# Reading an antibody interface on an anti-sigma regulatory factor

The binder covers a largely helical surface of an anti-sigma regulatory factor from Bacillota, where hydrophobic side chains lie among acidic ones and short loops line the edges. It is an antibody Fv, with heavy and light chains each numbered sequentially from the first residue.

Target sequence: MKKYYLSFENTPENFSLARLTVSFIANSIGFNIEEVEDIKVSISEALNLQLGISKEVKIVFYSMENRLEIDVIALDPHLDREGESNKFAKIILETLMDEVKIEEGIIKISKTLKD

Starting design: VH: QVQLQQSGAELVKPGASVKLSCKASGYISTGDLIYWVKQRPGQGLEWIGEIYFEYGEANFNEKFKSKATLTVDKSSSTAYMQLSSLTSEDSAVYYCTRMYPKDYWGQGTLVTVSA VL: DIQMTQSPASLSVSVGETVTITCRASENVRRLVAWYQQKQGKSPQLLVYASKYLEDGVPSRFSGSGSGTQYSLKINSLQSEDFGSYYCQHLYEEQGTFGGGTKLEIK

Predicted structure:
Amino acid sequence: MKKYYLSFENTPENFSLARLTVSFIANSIGFNIEEVEDIKVSISEALNLQLGISKEVKIVFYSMENRLEIDVIALDPHLDREGESNKFAKIILETLMDEVKIEEGIIKISKTLKD
Amino acid sequence: QVQLQQSGAELVKPGASVKLSCKASGYISTGDLIYWVKQRPGQGLEWIGEIYFEYGEANFNEKFKSKATLTVDKSSSTAYMQLSSLTSEDSAVYYCTRMYPKDYWGQGTLVTVSA
Amino acid sequence: DIQMTQSPASLSVSVGETVTITCRASENVRRLVAWYQQKQGKSPQLLVYASKYLEDGVPSRFSGSGSGTQYSLKINSLQSEDFGSYYCQHLYEEQGTFGGGTKLEIK
């Protein structure tokens, strides 16, 4: 298992850094073009959910032989969302990824290669 | 509840520019996008682009990259779209919208390009 | 870019009938399809998102379905307020594309 760490100020202009990084990692695991695109969309959505929660985000990538796990972590969280439902974001992530867990200050997503 | 109030109808000459406004009232989340949509008379909807209300980062339909410029003034809670080098093809109703978590559309701004 | 081909372009139907409108995507859009209603002279309104979920306040006679490249909006027991235009849109990737629309008219 390989781990990769990425930290940056969470603004939309910085999402491409995460997308490039996860594209490299997902390709190295063996995900196909469509799966890589789904993972890239998903990491952007996870980062979008963390906008306004903290200024900085840390992403931990767990690269395994046939699986990618990603933790998107708000590095100094405080809530700026009042009563808002995250139903769209959760549905988008669950549509594109195999496992999704949204907790306070952390979003965990994963995808496994299909045999 | 979010409401989107758009600027009034425009009658402009070919080759001119026009700047349309979309004022948001009510709560806007940090990660919210304002979308812009074109509808020619008797025709369907075309996506022009989107802008993060808080960050001012914009993405465009390739067809409109040289036609439209998107900006935001956070202090007045107003998004803007400037259309340049107007032709008769630009005569349309232009909508702004916020689609997540709930669908809110502006009332539309009619732009008429006439010699 | 991904194209959305919507059919039919128009329908003439009576109150109480059941209507199905379809959209075909040129590529797999992962069920990230939205449906809108637009009444004449009004802004569009979201009906369905993520292929099958109804927006709050939309009557249960509306339903969406589909996966991959094929998507449908069904209106059971059409009411007089349901006449107007309907559009699909994919929301996969950063650039969404609308279908050409379906005008639903009273017979």
């Amino acid at each position: 298992m390989k781990k990769y760490y990425l930290s940056f100020e969470n603004t939309p202009e910085n999402f491409s850094l995460a997308r490039l990084t996860v594209s490299f990692i997902a390709n190295s695991i063996g995900f196909n073009i469509e799966e890589v695109e789904d993972i890239k969309v998903s990491i952007s959505e996870a980062l979008n959910l963390q906008l306004g929660i903290s200024k900085e985000v840390k992403i931990v990538f767990y690269s395994m032989e046939n699986r990618l796990e990603i933790d998107v972590i708000a590095l100094d969280p405080h809530l700026d969302r009042e009563g808002e439902s995250n139903k769209f974001a959760k549905i988008i992530l669950e549509t594109l990824m195999d496992e999704v867990k949204i907790e306070e200050g952390i979003i965990k997503i994963s995808k496994t290669l299909k045999d | 509840q979010v409401q989107l109030q758009q600027s009034g109808a425009e009658l402009v000459k070919p080759g001119a520019s026009v700047k349309l406004s979309c004022k948001a009232s009510g709560y806007i989340s940090t990660g919210d996008l304002i979308y812009w949509v074109k509808q020619r008379p008797g025709q369907g909807l075309e996506w022009i682009g989107e802008i993060y209300f808080e960050y001012g980062e914009a993405n465009f339909n390739e067809k409109f990259k040289s036609k439209a410029t998107l900006t935001v003034d956070k202090s007045s809670s107003t998004a803007y779209m400037q259309l340049s080098s107007l032709t008769s093809e630009d005569s349309a109703v232009y909508y702004c919208t916020r689609m997540y978590p709930k669908d809110y559309w502006g009332q539309g701004t009619l732009v008429t390009v006439s010699a | 870019d991904i194209q959305m081909t919507q059919s039919p372009a128009s329908l003439s139907v009576s109150v109480g009938e059941t209507v199905t409108i379809t959209c075909r995507a040129s590529e797999n859009v992962r069920r990230l399809v939205a449906w809108y209603q637009q009444k004449q002279g009004k802004s569009p309104q979201l009906l369905v998102y993520a292929s099958k979920y109804l927006e709050d306040g939309v009557p249960s006679r509306f339903s969406g379905s589909g996966s991959g490249t094929q998507y449908s909006l069904k209106i059971n027991s059409l009411q007089s307020e349901d006449f107007g235009s309907y559009y699909c849109q994919h929301l996969y990737e950063e650039q969404g594309t609308f279908g050409g629309g379906t005008k639903l008219e009273i017979k």

All structures and outcomes here are model predictions, with no experiment behind them. Each variant is made from the incumbent, the best design so far, and is compared with it.

## The heavy loops and the opposite ends of the site

What follows from heavy Y52S + P101I, in CDR-H2 and CDR-H3?

Prediction: The variant ranks far lower, and the starting design stays. Heavy Y52 lay against target P12 and L51 and hydrogen-bonded to N48, while heavy P101 touched target E84. The variant cannot be placed reliably, so its contacts are unknown. Serine has neither the surface nor the reach of tyrosine, a plausible cause, although the proline was lost too.

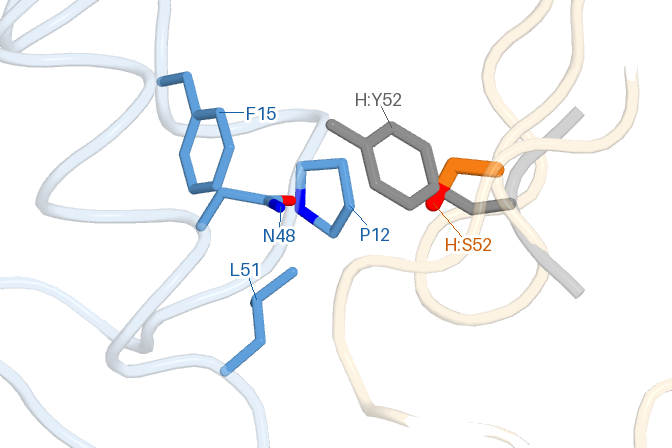
Heavy Y52S, laid onto the earlier pose near target P12, F15, N48 and L51, with the old side chain gray, the new one orange and the target blue. Dashes in these pictures mark polar contacts in a single prediction; the text goes by what most predictions agree on, which may be fewer bonds.

How does heavy K102H + light L91Y, a change in each third loop, fare?

Prediction: It ranks higher and becomes the incumbent. Heavy 102 has no persistent target contact either way. Light L91 had none, but tyrosine reaches target I92. Light L32 also gains target T95, heavy D103 gains target F88, and heavy E57 bonds to the target E13 backbone. Fuller coverage of this hydrophobic helix may be the benefit, though the mutations cannot be credited separately.

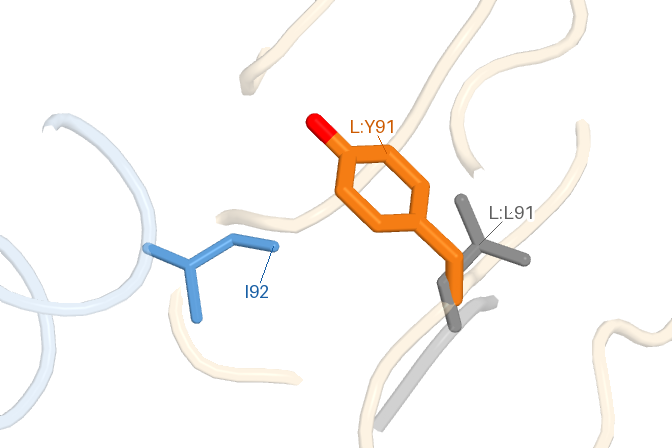
Light L91Y beside target I92.

What about heavy T30A + E57T, in CDR-H1 and CDR-H2?

Prediction: The pair is advantageous, and both are kept. Heavy A30 retains target L51 but lets go of G52. Heavy E57 held its negative charge close to target E13; threonine hydrogen-bonds to that residue and still meets target P12. Light Y49 also picks up target K87. Relief of repulsion is a reasonable, unisolated explanation.

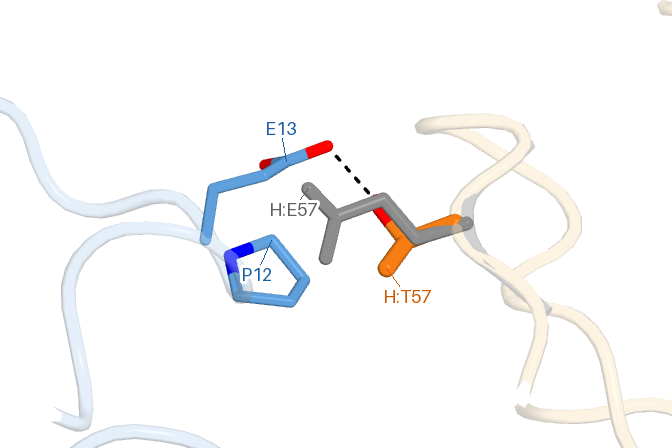
Heavy E57T with target P12 and E13.

Where does heavy A30M + light R30K, in the first loop of each chain, land?

Prediction: Far lower, so the incumbent stands. Methionine touches target G52 as well as L51. Light R30 had a salt bridge to target D38 and a hydrogen bond to the E34 backbone. Lysine forms salt bridges with both but loses the backbone bond and close packing against D38, and light Y92 slips from target E37 and V41. Even a new salt bridge from light E94 to target R19 does not compensate. Arginine's flat, branched end may matter beyond its charge, but methionine could share the blame.

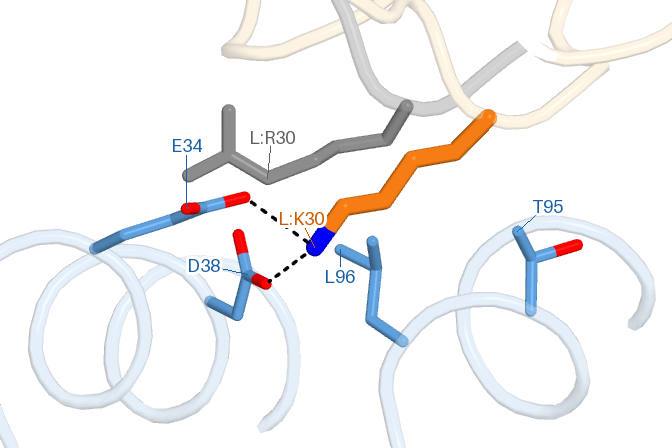
Light R30K among target E34, D38, T95 and L96.

## Within the loops and along the rim

What comes of heavy F53L + light K52D + light G96P, in CDR-H2, CDR-L2 and CDR-L3?

Prediction: This variant ranks higher, and all three carry forward. None of these positions holds a lasting target contact before or after, and the hydrogen bond from heavy T57 to target E13 drops out. Proline might stiffen its loop, but the contacts do not explain the gain.

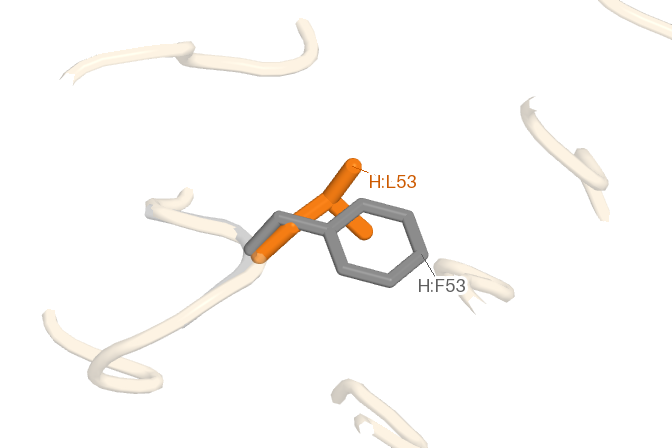
Heavy F53L, with no target residue near enough to draw.

Does light E55L + E93L, in CDR-L2 and CDR-L3, change the ranking?

Prediction: Hardly; the pair is tolerated but not adopted. Light E55 gives up a salt bridge to target K87, and its replacement only grazes K87 and F88. Light L93 removes a negative charge near target E37 and just brushes E37 and V41. A loss and a gain may cancel, or both may be small.

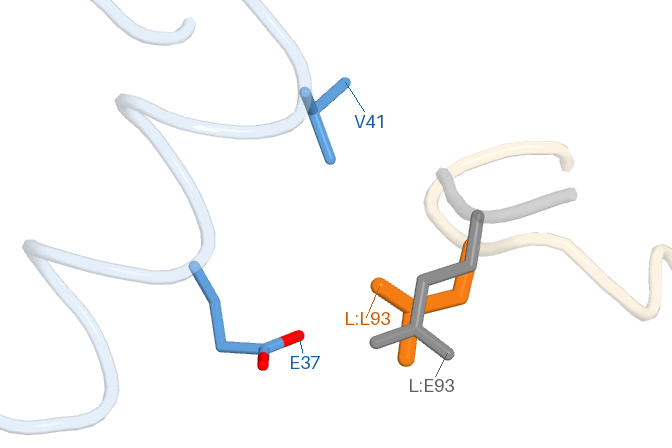
Light E93L near target E37 and V41.

And if light E93L comes with a CDR-H3 mutation, as heavy D103A + light E93L?

Prediction: The ranking is again about level, and the incumbent remains. Alanine meets target F88 as aspartate did, and the leucine again skims target E37 and V41. With no gain alongside either partner, removing the charge at light 93 seems to offer little by itself.

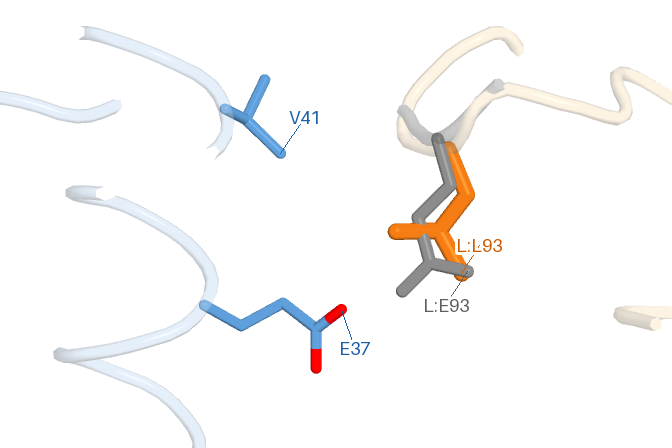
Light E93L, this time in the variant with heavy D103A, beside target E37 and V41.

## The aromatic side chains and their neighbours

What happens with heavy Y27L + heavy Y55S + light Y53G, in CDR-H1, CDR-H2 and CDR-L2?

Prediction: The set is damaging and is dropped. Heavy 27 keeps its contact with target E82. Heavy Y55 covered target T11, P12 and L51, whereas serine scarcely reaches P12. Glycine at light 53 abandons target I91. Heavy Y52 also loses packing against target N48, although heavy T57 regains its bond to target E13. Uncovering nonpolar surface is the likely cost.

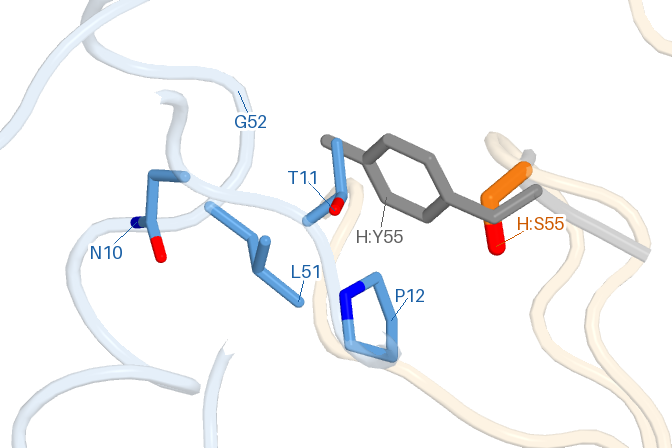
Heavy Y55S with target N10, T11, P12, L51 and G52.

How does light Y49W + E93I + Q95P, in the framework and CDR-L3, compare?

Prediction: It ranks higher and takes over as the incumbent. Tryptophan meets the same target residues as tyrosine, K87, F88 and I91, with a broader ring. Light I93 rests against target E37 where glutamate brought a like charge, and light 95 stays clear of the target. Better nonpolar packing or a firmer loop could contribute; their shares are unknown.

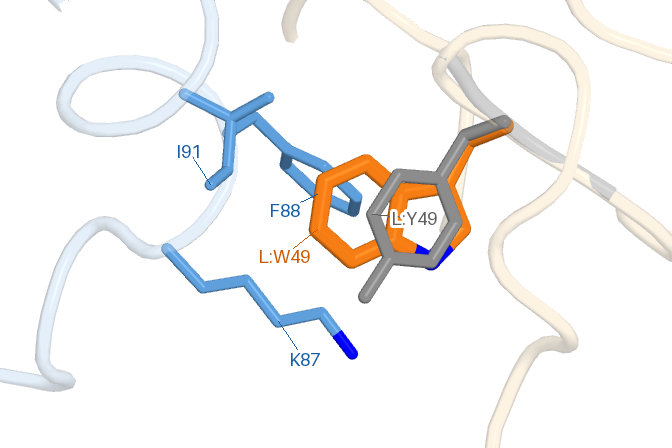
Light Y49W against target K87, F88 and I91.

What is the effect of heavy S29V + heavy G31A + light L32Y, in CDR-H1 and CDR-L1?

Prediction: Severely damaging, and none is kept. Heavy S29 only brushed target R81, the heavy G31 backbone hydrogen-bonded to target N48, and light L32 sat against target I92 and T95. No dependable pose emerges for the variant. All three side chains grow, so crowding or a distorted loop is possible, but the culprit cannot be identified.

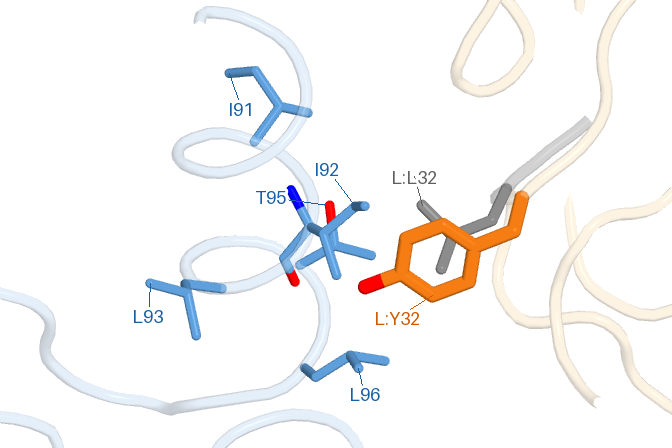
Light L32Y, laid onto the earlier pose, with target I91, I92, L93, T95 and L96.

Where do we end up with heavy A30V + heavy Y100L + light Y92N, in CDR-H1, CDR-H3 and CDR-L3?

Prediction: Far below the incumbent, which stays. Heavy 30 still meets target L51, and heavy 100 still only grazes target F88. Light Y92, however, lay against target E37 and L96 and hydrogen-bonded to D38; asparagine keeps none of this. Light R30 loses its backbone bond to target E34 and its packing against D38, and heavy Y52 loses target L51. The contacts point toward light 92, where asparagine is probably too short, without clearing the other mutations.

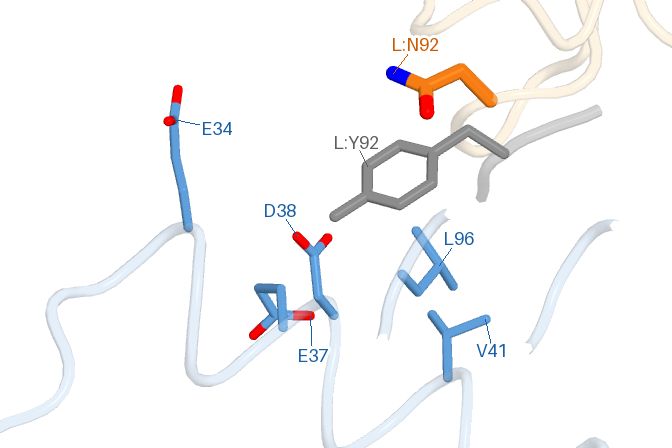
Light Y92N among target E34, E37, D38, V41 and L96.

## The region around target P12 and N48

What does heavy Y55V + T57F + M99L, in CDR-H2 and CDR-H3, do?

Prediction: It ranks lower and is set aside. Valine keeps target P12 but loses T11 and L51. Phenylalanine at heavy 57 touches target P12 and E13 but cannot make the hydrogen bond that threonine has in the incumbent. Heavy 99 retains target F88, while light I93 loses target E37. A ring at heavy 57 apparently does not replace one at heavy 55.

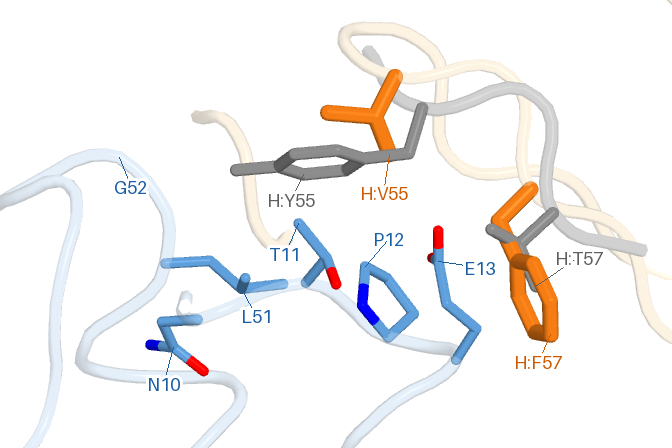
Heavy Y55V + T57F with target N10, T11, P12, E13, L51 and G52.

What should we expect of heavy G31L + light W49D + light E55W, in CDR-H1, the light framework and CDR-L2?

Prediction: Heavy damage, leaving the incumbent in place. Heavy 31 loses its backbone bond to target N48. Light D49 keeps only target F88, releasing K87 and I91, and light W55 trades the target K87 salt bridge for contact with F88. Heavy M99 and D103 leave target F88, and heavy Y52 loses packing against target N48, although heavy Y100 gains a bond to target E45. Aspartate is a poor chemical match for this hydrophobic patch. Both replacements of heavy G31 also occur in steep declines, hinting that glycine matters, though neither is isolated.

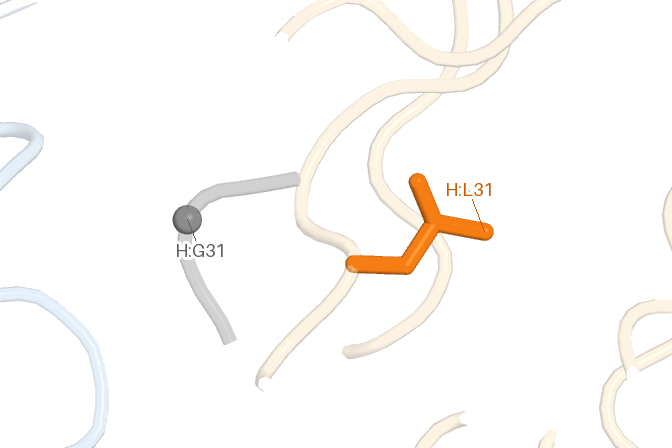
Heavy G31L, with the old binder laid onto the new pose and no target residue near enough to draw.

How do the charges of heavy Y27E + Y55K, in CDR-H1 and CDR-H2, play out?

Prediction: The variant ranks lower and is not retained. Heavy Y27 made only glancing contacts, and glutamate puts a like charge near target E84. Heavy K55 gains a salt bridge to target E9 and keeps T11, but leaves P12 and L51. Heavy G31 and Y52 lose their hydrogen bonds to target N48, and heavy A30 loses target L51. New contacts from heavy Y52 to target T11 and light Y92 to target V41 seem insufficient compensation.

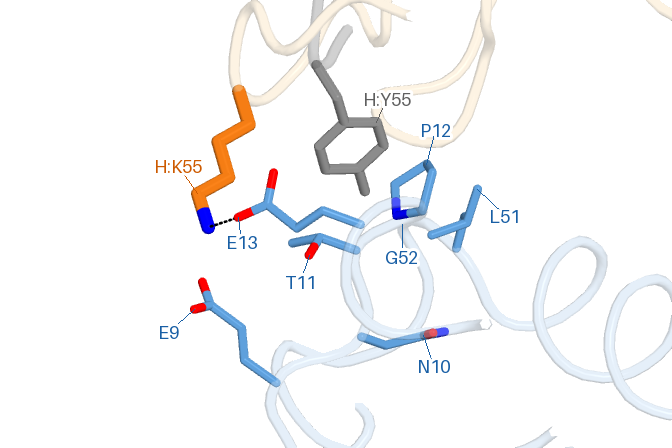
Heavy Y55K with target E9, N10, T11, P12, E13, L51 and G52.

What do heavy Y55F + light L32I, in CDR-H2 and CDR-L1, produce?

Prediction: They are tolerated, with about the same rank, so the incumbent is unchanged. Phenylalanine preserves contact with target T11, P12 and L51. Isoleucine keeps target I92 and exchanges T95 for L96. Since variants with serine, valine or lysine at heavy 55 rank lower, the ring probably matters more than its hydroxyl.

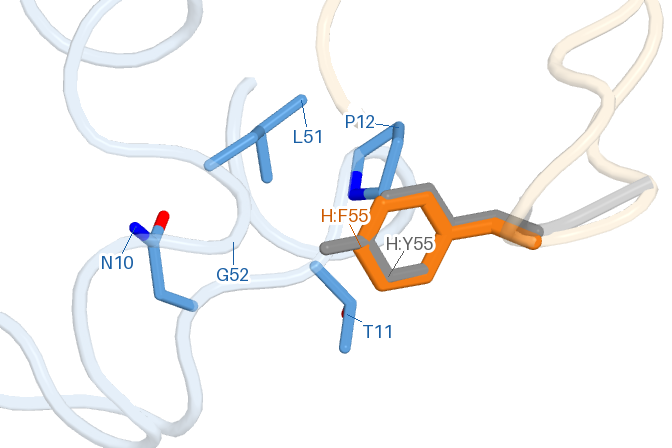
Heavy Y55F with target N10, T11, P12, L51 and G52.

## The whole interface

The best design carries heavy T30A + F53L + E57T + K102H and light Y49W + K52D + L91Y + E93I + Q95P + G96P. It ranks far higher than the start, and its interface is predicted with confidence.

Final design: VH: QVQLQQSGAELVKPGASVKLSCKASGYISAGDLIYWVKQRPGQGLEWIGEIYLEYGTANFNEKFKSKATLTVDKSSSTAYMQLSSLTSEDSAVYYCTRMYPHDYWGQGTLVTVSA VL: DIQMTQSPASLSVSVGETVTITCRASENVRRLVAWYQQKQGKSPQLLVWASDYLEDGVPSRFSGSGSGTQYSLKINSLQSEDFGSYYCQHYYIEPPTFGGGTKLEIK

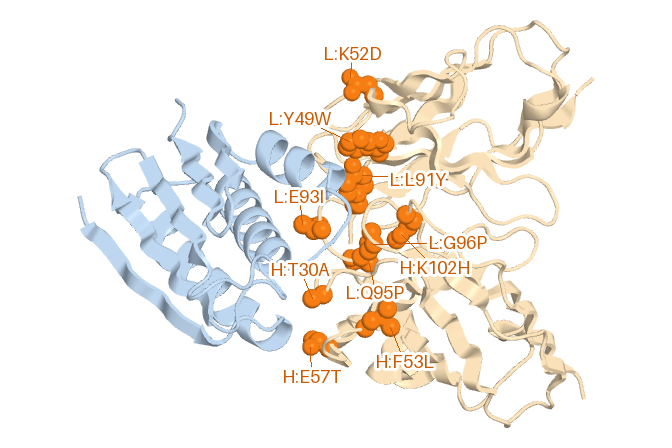
The final complex, with the target pale blue, the binder pale orange and side chains that differ from the start as orange spheres.

What does this target want? Every variant combines mutations, so preferences at single positions remain inferences. Around target P12, N48 and L51, the predictions favor tyrosine at heavy 52, an aromatic ring at heavy 55, and a small alanine and glycine at heavy 30 and 31, with the hydrogen bonds to N48 intact. Beside target E13, they favor a neutral hydrogen-bonding residue such as threonine at heavy 57.

Along the helix bearing target F88, I91 and I92, they favor nonpolar cover: aromatics at light 49, 53 and 91, leucine or isoleucine at light 32, and heavy M99 and P101 against F88. At target D38 and L96, they favor arginine at light 30 and tyrosine at light 92, which combine polar bonds with packing.

The predictions argue against shrinking these aromatics, enlarging heavy 30 or 31, putting an acid at light 49 or heavy 27, and accepting a new salt bridge at the price of established packing and hydrogen bonds.